# Substitutions in a nanobody modelled against Peptidase M20

The target was Peptidase M20 from Flavobacteriales.

Target sequence: MEIPDKLKFEYLLSLDNHIETKGIDNRKETMKKIFEITKKIADLGFGEKDIHGITTDEEVYIKYEKWRKANNV

Starting nanobody, numbered sequentially rather than by an antibody scheme: QVQLVESGGGLVQAGGSLRLSCTASGRISSDAEMAWFRQAPGKEREFLATVWIDDGSTYYMDSVKGRFTISRDKGKNTVYLQMDSLKPEDTAVYYCTALTVDGRPTWYWGQGTQVTVSS

Structure prediction before any mutation:
Amino acid sequence: MEIPDKLKFEYLLSLDNHIETKGIDNRKETMKKIFEITKKIADLGFGEKDIHGITTDEEVYIKYEKWRKANNV
Amino acid sequence: QVQLVESGGGLVQAGGSLRLSCTASGRISSDAEMAWFRQAPGKEREFLATVWIDDGSTYYMDSVKGRFTISRDKGKNTVYLQMDSLKPEDTAVYYCTALTVDGRPTWYWGQGTQVTVSS
């Protein structure tokens, strides 16, 4: 079983949004979003190594960039 | 690839202090963000504090604000958590994390260090 692509994309987007966000209070909110998504992934039975693998998978990134452009995000 | 190693945990009496260290092996980008989390038995992982490596800015959760201080030594790829006025409810495994950007954001986690605060 594999993490659903939509969750992988949401995770990657949450990281990008956090890195691009300015201001302590705003970054607190984007950090909370990251942890909401990692909790959803963990609730499906995946661990820290599986989540880390999202950020190192070139095929996922290619799909993510297309998904991001298509959704104007 | 980055590996994070926490150290400095141990047993301390209530009211005491500990200083945790987290050293990264490997390259950490200058715009990296490092943070401390903790997890007590049977509880969810709790975010505590973050520091931005570039300018040293910090952010703290209310539960630790005023008692904990996060800092970094940019030259040693090391972050610290100074924990003062420790309480039994601070007992937990403390994790160091790093969010790095080197073309793509990647989130790294350490293996944790145990802190036990006795009354």

All structures and binding effects described here were predicted by computation, and none was measured.

## Y59W/T106R

The binder's Y59, in CDR2, lay against target I24 and K28, while T106, in CDR3, grazed target H52 and T55. With Y59W/T106R, predicted affinity improved over the start, and this mutant became the working design. W59 kept the same partners, whereas R106 rested on target T55 and hydrogen-bonded to its backbone. Arginine's reach may have helped, although the two effects could not be separated.

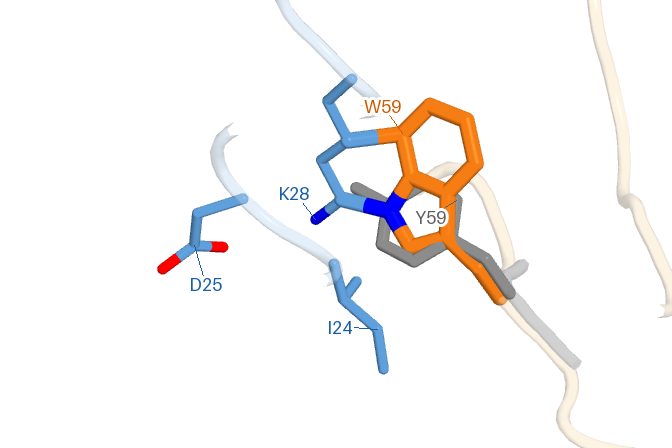
Y59W beside target I24, D25 and K28, with the old side chain gray, the new one orange and target residues blue. Dashes in these pictures mark polar contacts in a single prediction; the text goes by what most predictions agree on, which may be fewer bonds.

## W52E/W107L

In CDR2, W52 leaned on target R27. In CDR3, W107 contacted target M31 and I34 and made a backbone hydrogen bond to target H52. This mutant was predicted to bind more strongly than the working design, and both substitutions were kept. E52 formed a salt bridge with target R27, while L107 only brushed target Y11, I34 and H52. The new charge pair plausibly outweighed the lost packing.

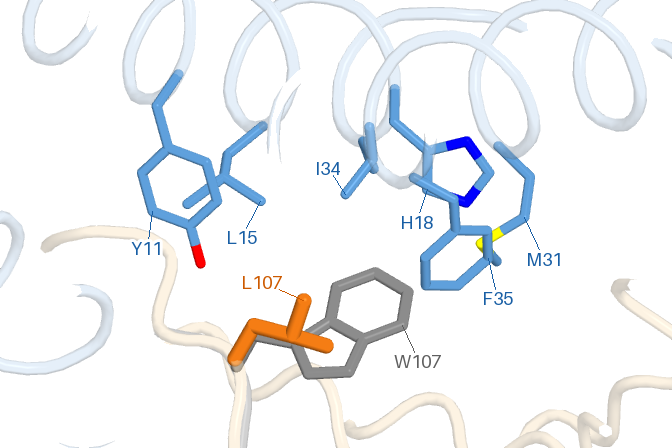
W107L among target Y11, L15, M31, I34 and F35.

## P105F/L107G

The CDR3 residue P105 sat against target L15, D16 and I19, and nearby L107 made only light contacts. Carrying P105F/L107G, the nanobody was expected to be a far weaker binder, and the pair was dropped. No reliable bound arrangement emerged to explain this. Removing a rigid proline while adding a flexible glycine may have loosened the loop.

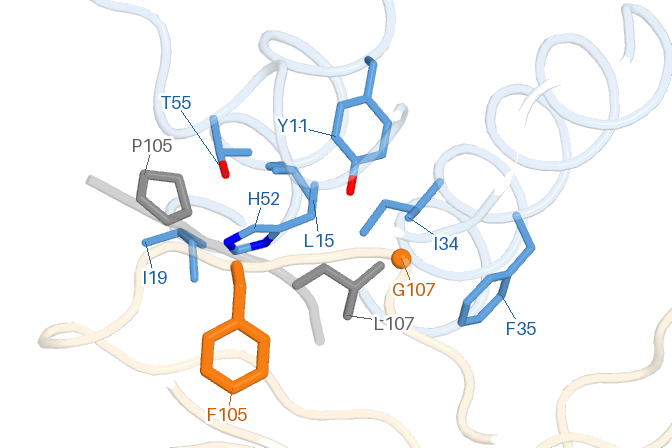
P105F/L107G laid onto the earlier design's pose, near target L15, I19, I34 and F35.

## R104Y/P105T

In CDR3, R104 formed a salt bridge with target E58 and lay along target Y61, while P105 covered target L15, D16 and I19. Predicted affinity diminished with R104Y/P105T, so the working design stood. Y104 retained target Y61 but lost the salt bridge, and T105 gained hydrogen bonds to target D16 and Y61 but left target I19. The new bonds apparently did not repay those losses.

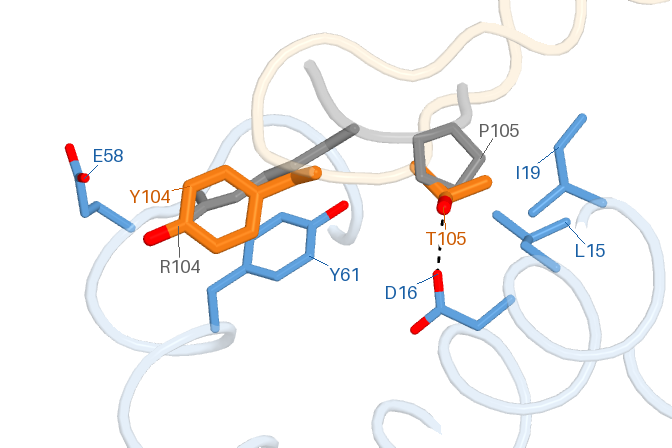
R104Y/P105T with target L15, D16, I19, E58 and Y61.

## L99V

The binder's L99, in CDR3, touched target H18 and I19. In the model, L99V seemed to bind more strongly than the working design, and it was adopted. V99 met target H18 and M31, and binder D31 gained a backbone hydrogen bond to target R27. The shorter side chain may have let neighbouring loops settle closer.

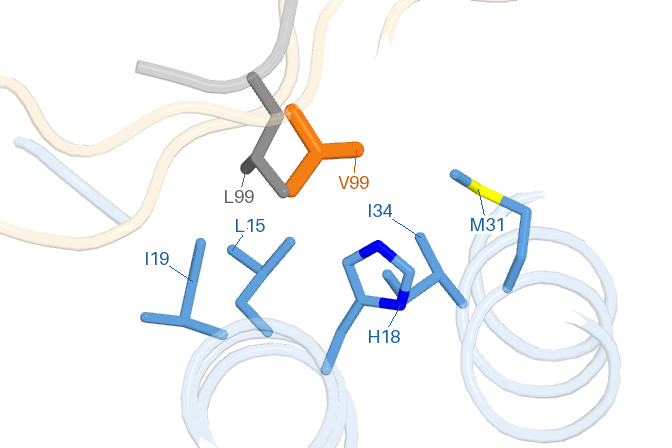
L99V near target L15, H18, I19 and M31.

## V101F

Also in CDR3, V101 rested on target I19. With V101F, the nanobody was predicted to be a much weaker binder, so valine stayed. F101 still touched target I19, but binder D31 lost its hydrogen bond, and binder E52 and S57 lost contact with target I24. The larger ring probably shifted the binder without finding another partner.

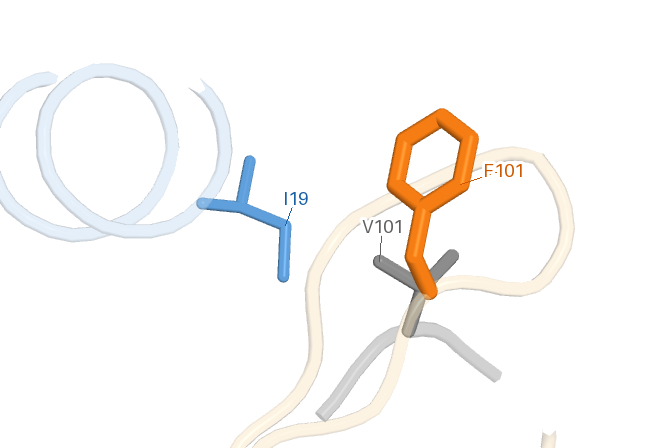
V101F beside target I19.

## E52Q/R104V

Binder E52 now lay against target I24 and R27, and R104 held target E58 and Y61. Computed affinity fell sharply with E52Q/R104V, which was discarded. The model could not place this mutant with confidence. Each substitution removed a charge facing an opposite one on the target, so either could have contributed.

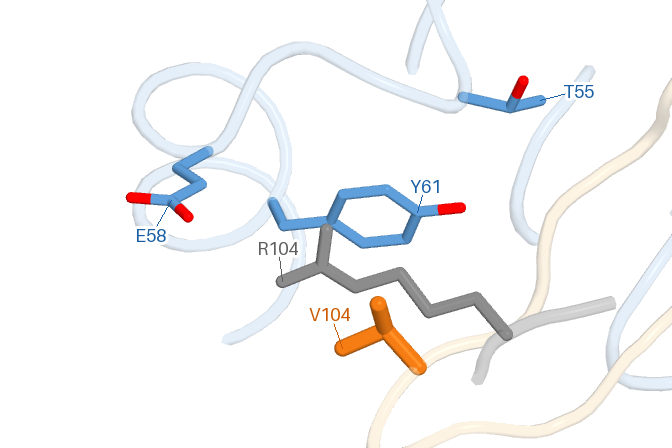
R104V near target T55, E58 and Y61.

## W59F

The CDR2 residue W59 contacted target K28. The W59F mutant was predicted to bind about as strongly as the working design, which kept tryptophan. F59 preserved the contact, suggesting that a smaller aromatic ring was enough to cover the lysine's hydrocarbon stem.

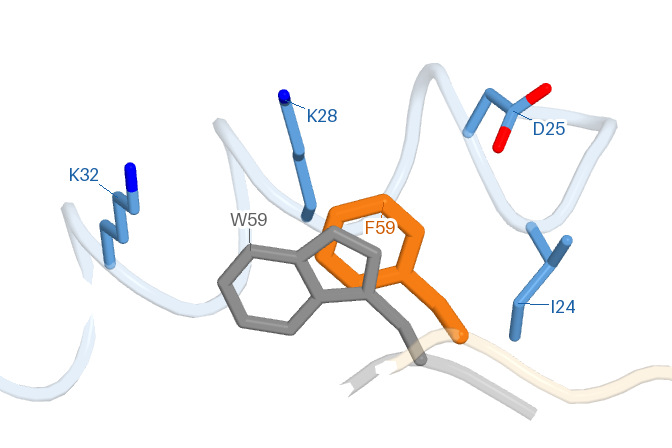
W59F with target I24, D25, K28 and K32.

## E33L

In CDR1, E33 hydrogen-bonded to target H18, formed a salt bridge with target R27 and touched target M31. Carrying E33L, the nanobody was expected to be a stronger binder, and it became the working design. L33 lay against all three residues. Burying a carboxylate means stripping away its water, a cost that polar bonds do not always recover, so leucine may have suited this partly nonpolar site better.

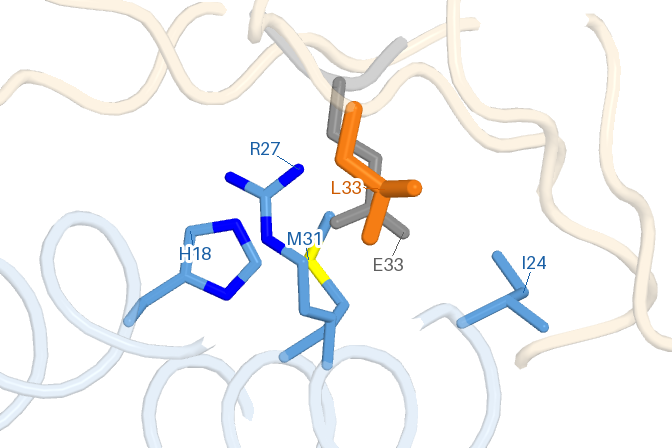
E33L among target H18, I24, R27 and M31.

## M34P/T100I

Binder M34, in CDR1, had no lasting target contact, and T100, in CDR3, just reached target I19. Predicted affinity improved with M34P/T100I, and both were carried forward. Neither new residue engaged the target steadily. Elsewhere, binder A35 and T50 gained contact with target M31, while contacts with target K32 and K39 were lost. These shifts gave no clear explanation, though a change in loop shape was possible.

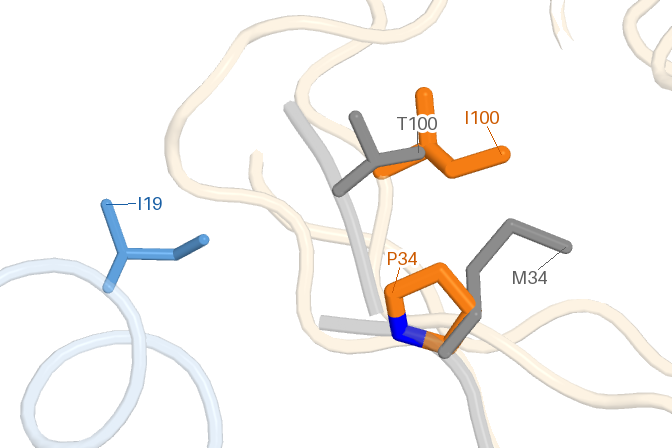
M34P/T100I with target I19.

## T50M/P105M

In CDR2, T50 touched target M31, while binder P105 sat on target L15 and I19. The modelled T50M/P105M mutant bound far less strongly than the working design and was set aside. Both methionines kept the old partners, with M50 adding target K28 and M105 adding target D16. The local contacts thus did not explain the drop, which might have reflected crowding or the loss of proline's backbone constraint.

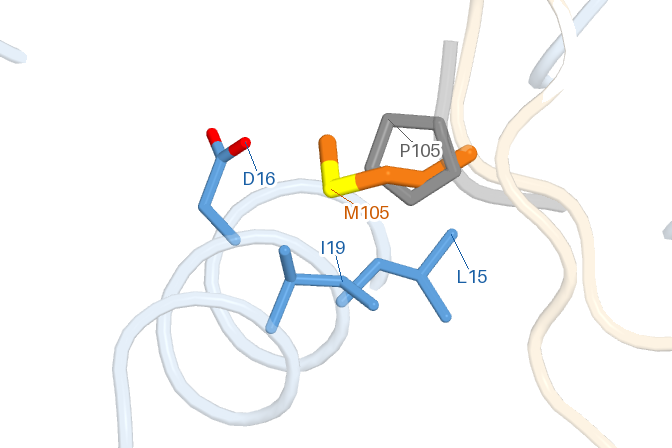
P105M beside target L15, D16 and I19.

## R104K/L107I

Binder R104 engaged target E58 and Y61, and L107 now met target F35. With R104K/L107I, the nanobody was predicted to be a far weaker binder, and neither substitution was kept. K104 preserved both interactions, I107 contacted target Y11 instead, and binder R106 lost target H52. Retaining the salt bridge was apparently insufficient. Arginine's flat end group, leucine's branching pattern or both may have mattered.

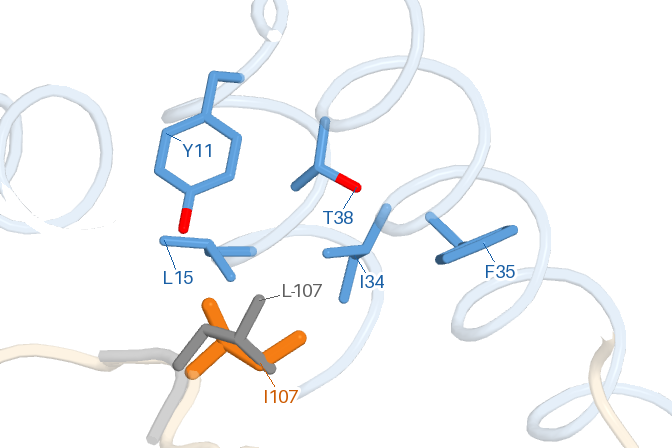
L107I among target Y11, L15, I34, F35 and T38.

## A32Y

The CDR1 residue A32 skimmed target R27. Computed affinity rose with A32Y, which joined the working design. Y32 made no persistent target contact, so any benefit was probably indirect. Binder L33, F37 and R45 gained contacts with target I19, M31 and F35, respectively, although others disappeared, including the hydrogen bond from binder D31.

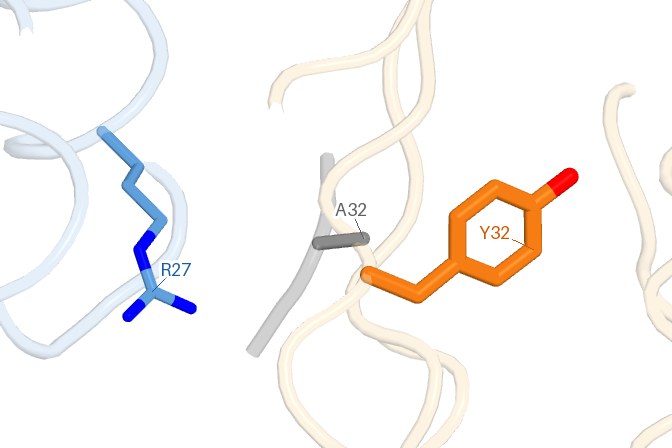
A32Y near target R27.

## L107P

Binder L107 lay loosely among target Y11, L15, I34, T38 and H52. The L107P mutant was predicted to bind much less strongly, so leucine remained. P107 contacted target L15, but binder V99 lost that contact, and framework R45 lost its salt bridge with target E48. Proline may have distorted the end of CDR3, which would explain why a lightly touching position mattered so much.

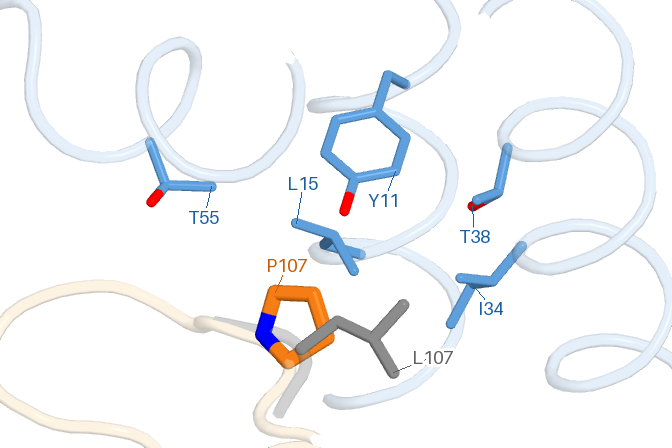
L107P with target Y11, L15, I34, T38 and T55.

## S57R/R104I

In CDR2, S57 rested on target I24, while binder R104 still paired with target E58 and touched target Y61. Carrying S57R/R104I, the nanobody was expected to bind far more weakly, and the working design was unchanged. R57 scarcely met target I24, and I104 contacted target T55 and Y61 without a salt bridge. Losing that charge pair was a likely cause, though bulk at position 57 may have contributed.

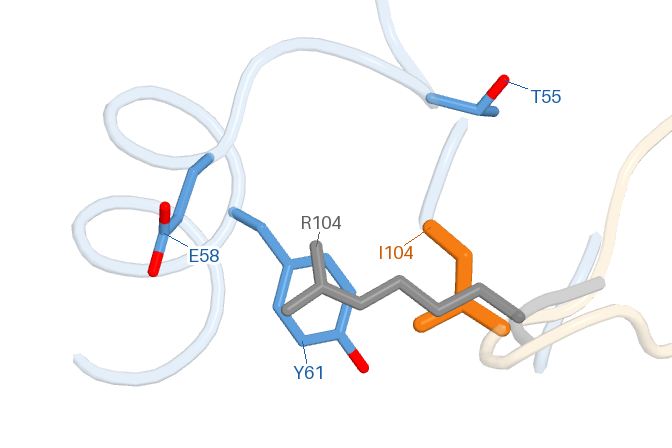
R104I beside target T55, E58 and Y61.

## S57T/P105L

Binder S57 touched target I24, and P105 covered target L15 and I19. Predicted affinity dropped steeply with S57T/P105L, so it was not retained. No dependable complex was obtained. The result matched the other mutants lacking P105, although each had also carried a second substitution.

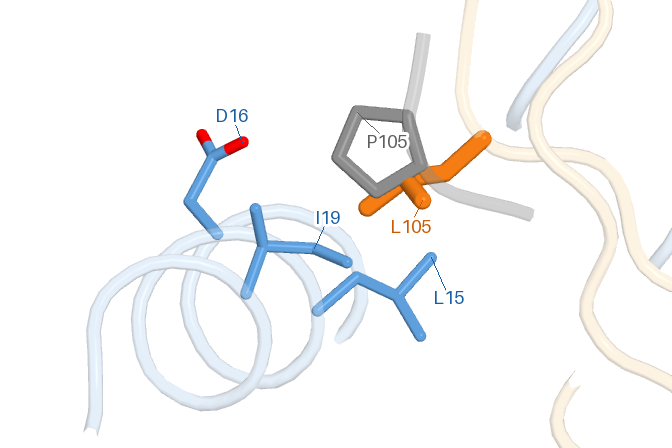
P105L near target L15, D16 and I19.

## T58S

The CDR2 residue T58 made glancing contact with target I24. In the model, T58S seemed to bind about as strongly as the working design, which kept threonine. S58 was equally peripheral, suggesting that the methyl group contributed little.

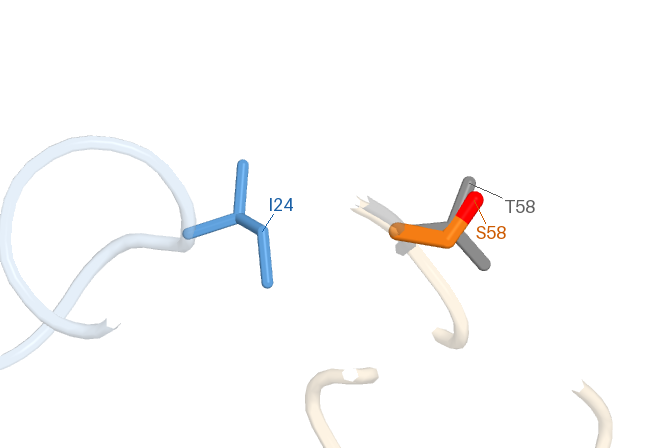
T58S beside target I24.

## The resulting design

The best design overall carried A32Y/E33L/M34P/W52E/Y59W/L99V/T100I/T106R/W107L. It was predicted to bind far better than the start, with a confidently modelled interface.

Final sequence: QVQLVESGGGLVQAGGSLRLSCTASGRISSDYLPAWFRQAPGKEREFLATVEIDDGSTWYMDSVKGRFTISRDKGKNTVYLQMDSLKPEDTAVYYCTAVIVDGRPRLYWGQGTQVTVSS

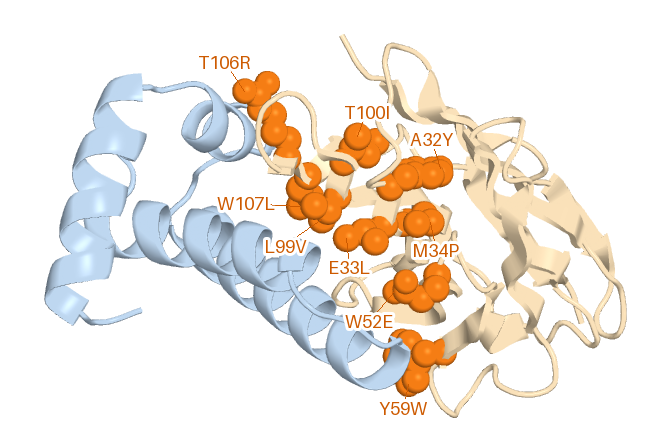
The whole final complex, with the target pale blue, the binder pale orange and side chains that differ from the start as orange spheres.

## What the predictions favored

Against the target's helical surface around L15, H18, I19 and M31, the predictions favored modestly sized nonpolar side chains: binder L33, V99, V101 and P105. The framework aromatics F37, F47 and W109 extended this cover over target M31 and F35. At binder position 59, either tryptophan or phenylalanine suited target K28.

Around that patch, the favored design matched charges, pairing binder E52 with target R27, binder R104 with target E58 and binder R45 with target E48. Binder R106 added a hydrogen bond to the backbone of target T55. A charge pair was not always preferable, since leucine outperformed glutamate at binder position 33.

The clearest substitutions to avoid were V101F and L107P, each tested alone. Every mutant that replaced binder R104 or P105 also lost predicted affinity, though always alongside another change. The predictions therefore favored a CDR3 that kept valine at 101, arginine at 104, proline at 105 and leucine at 107.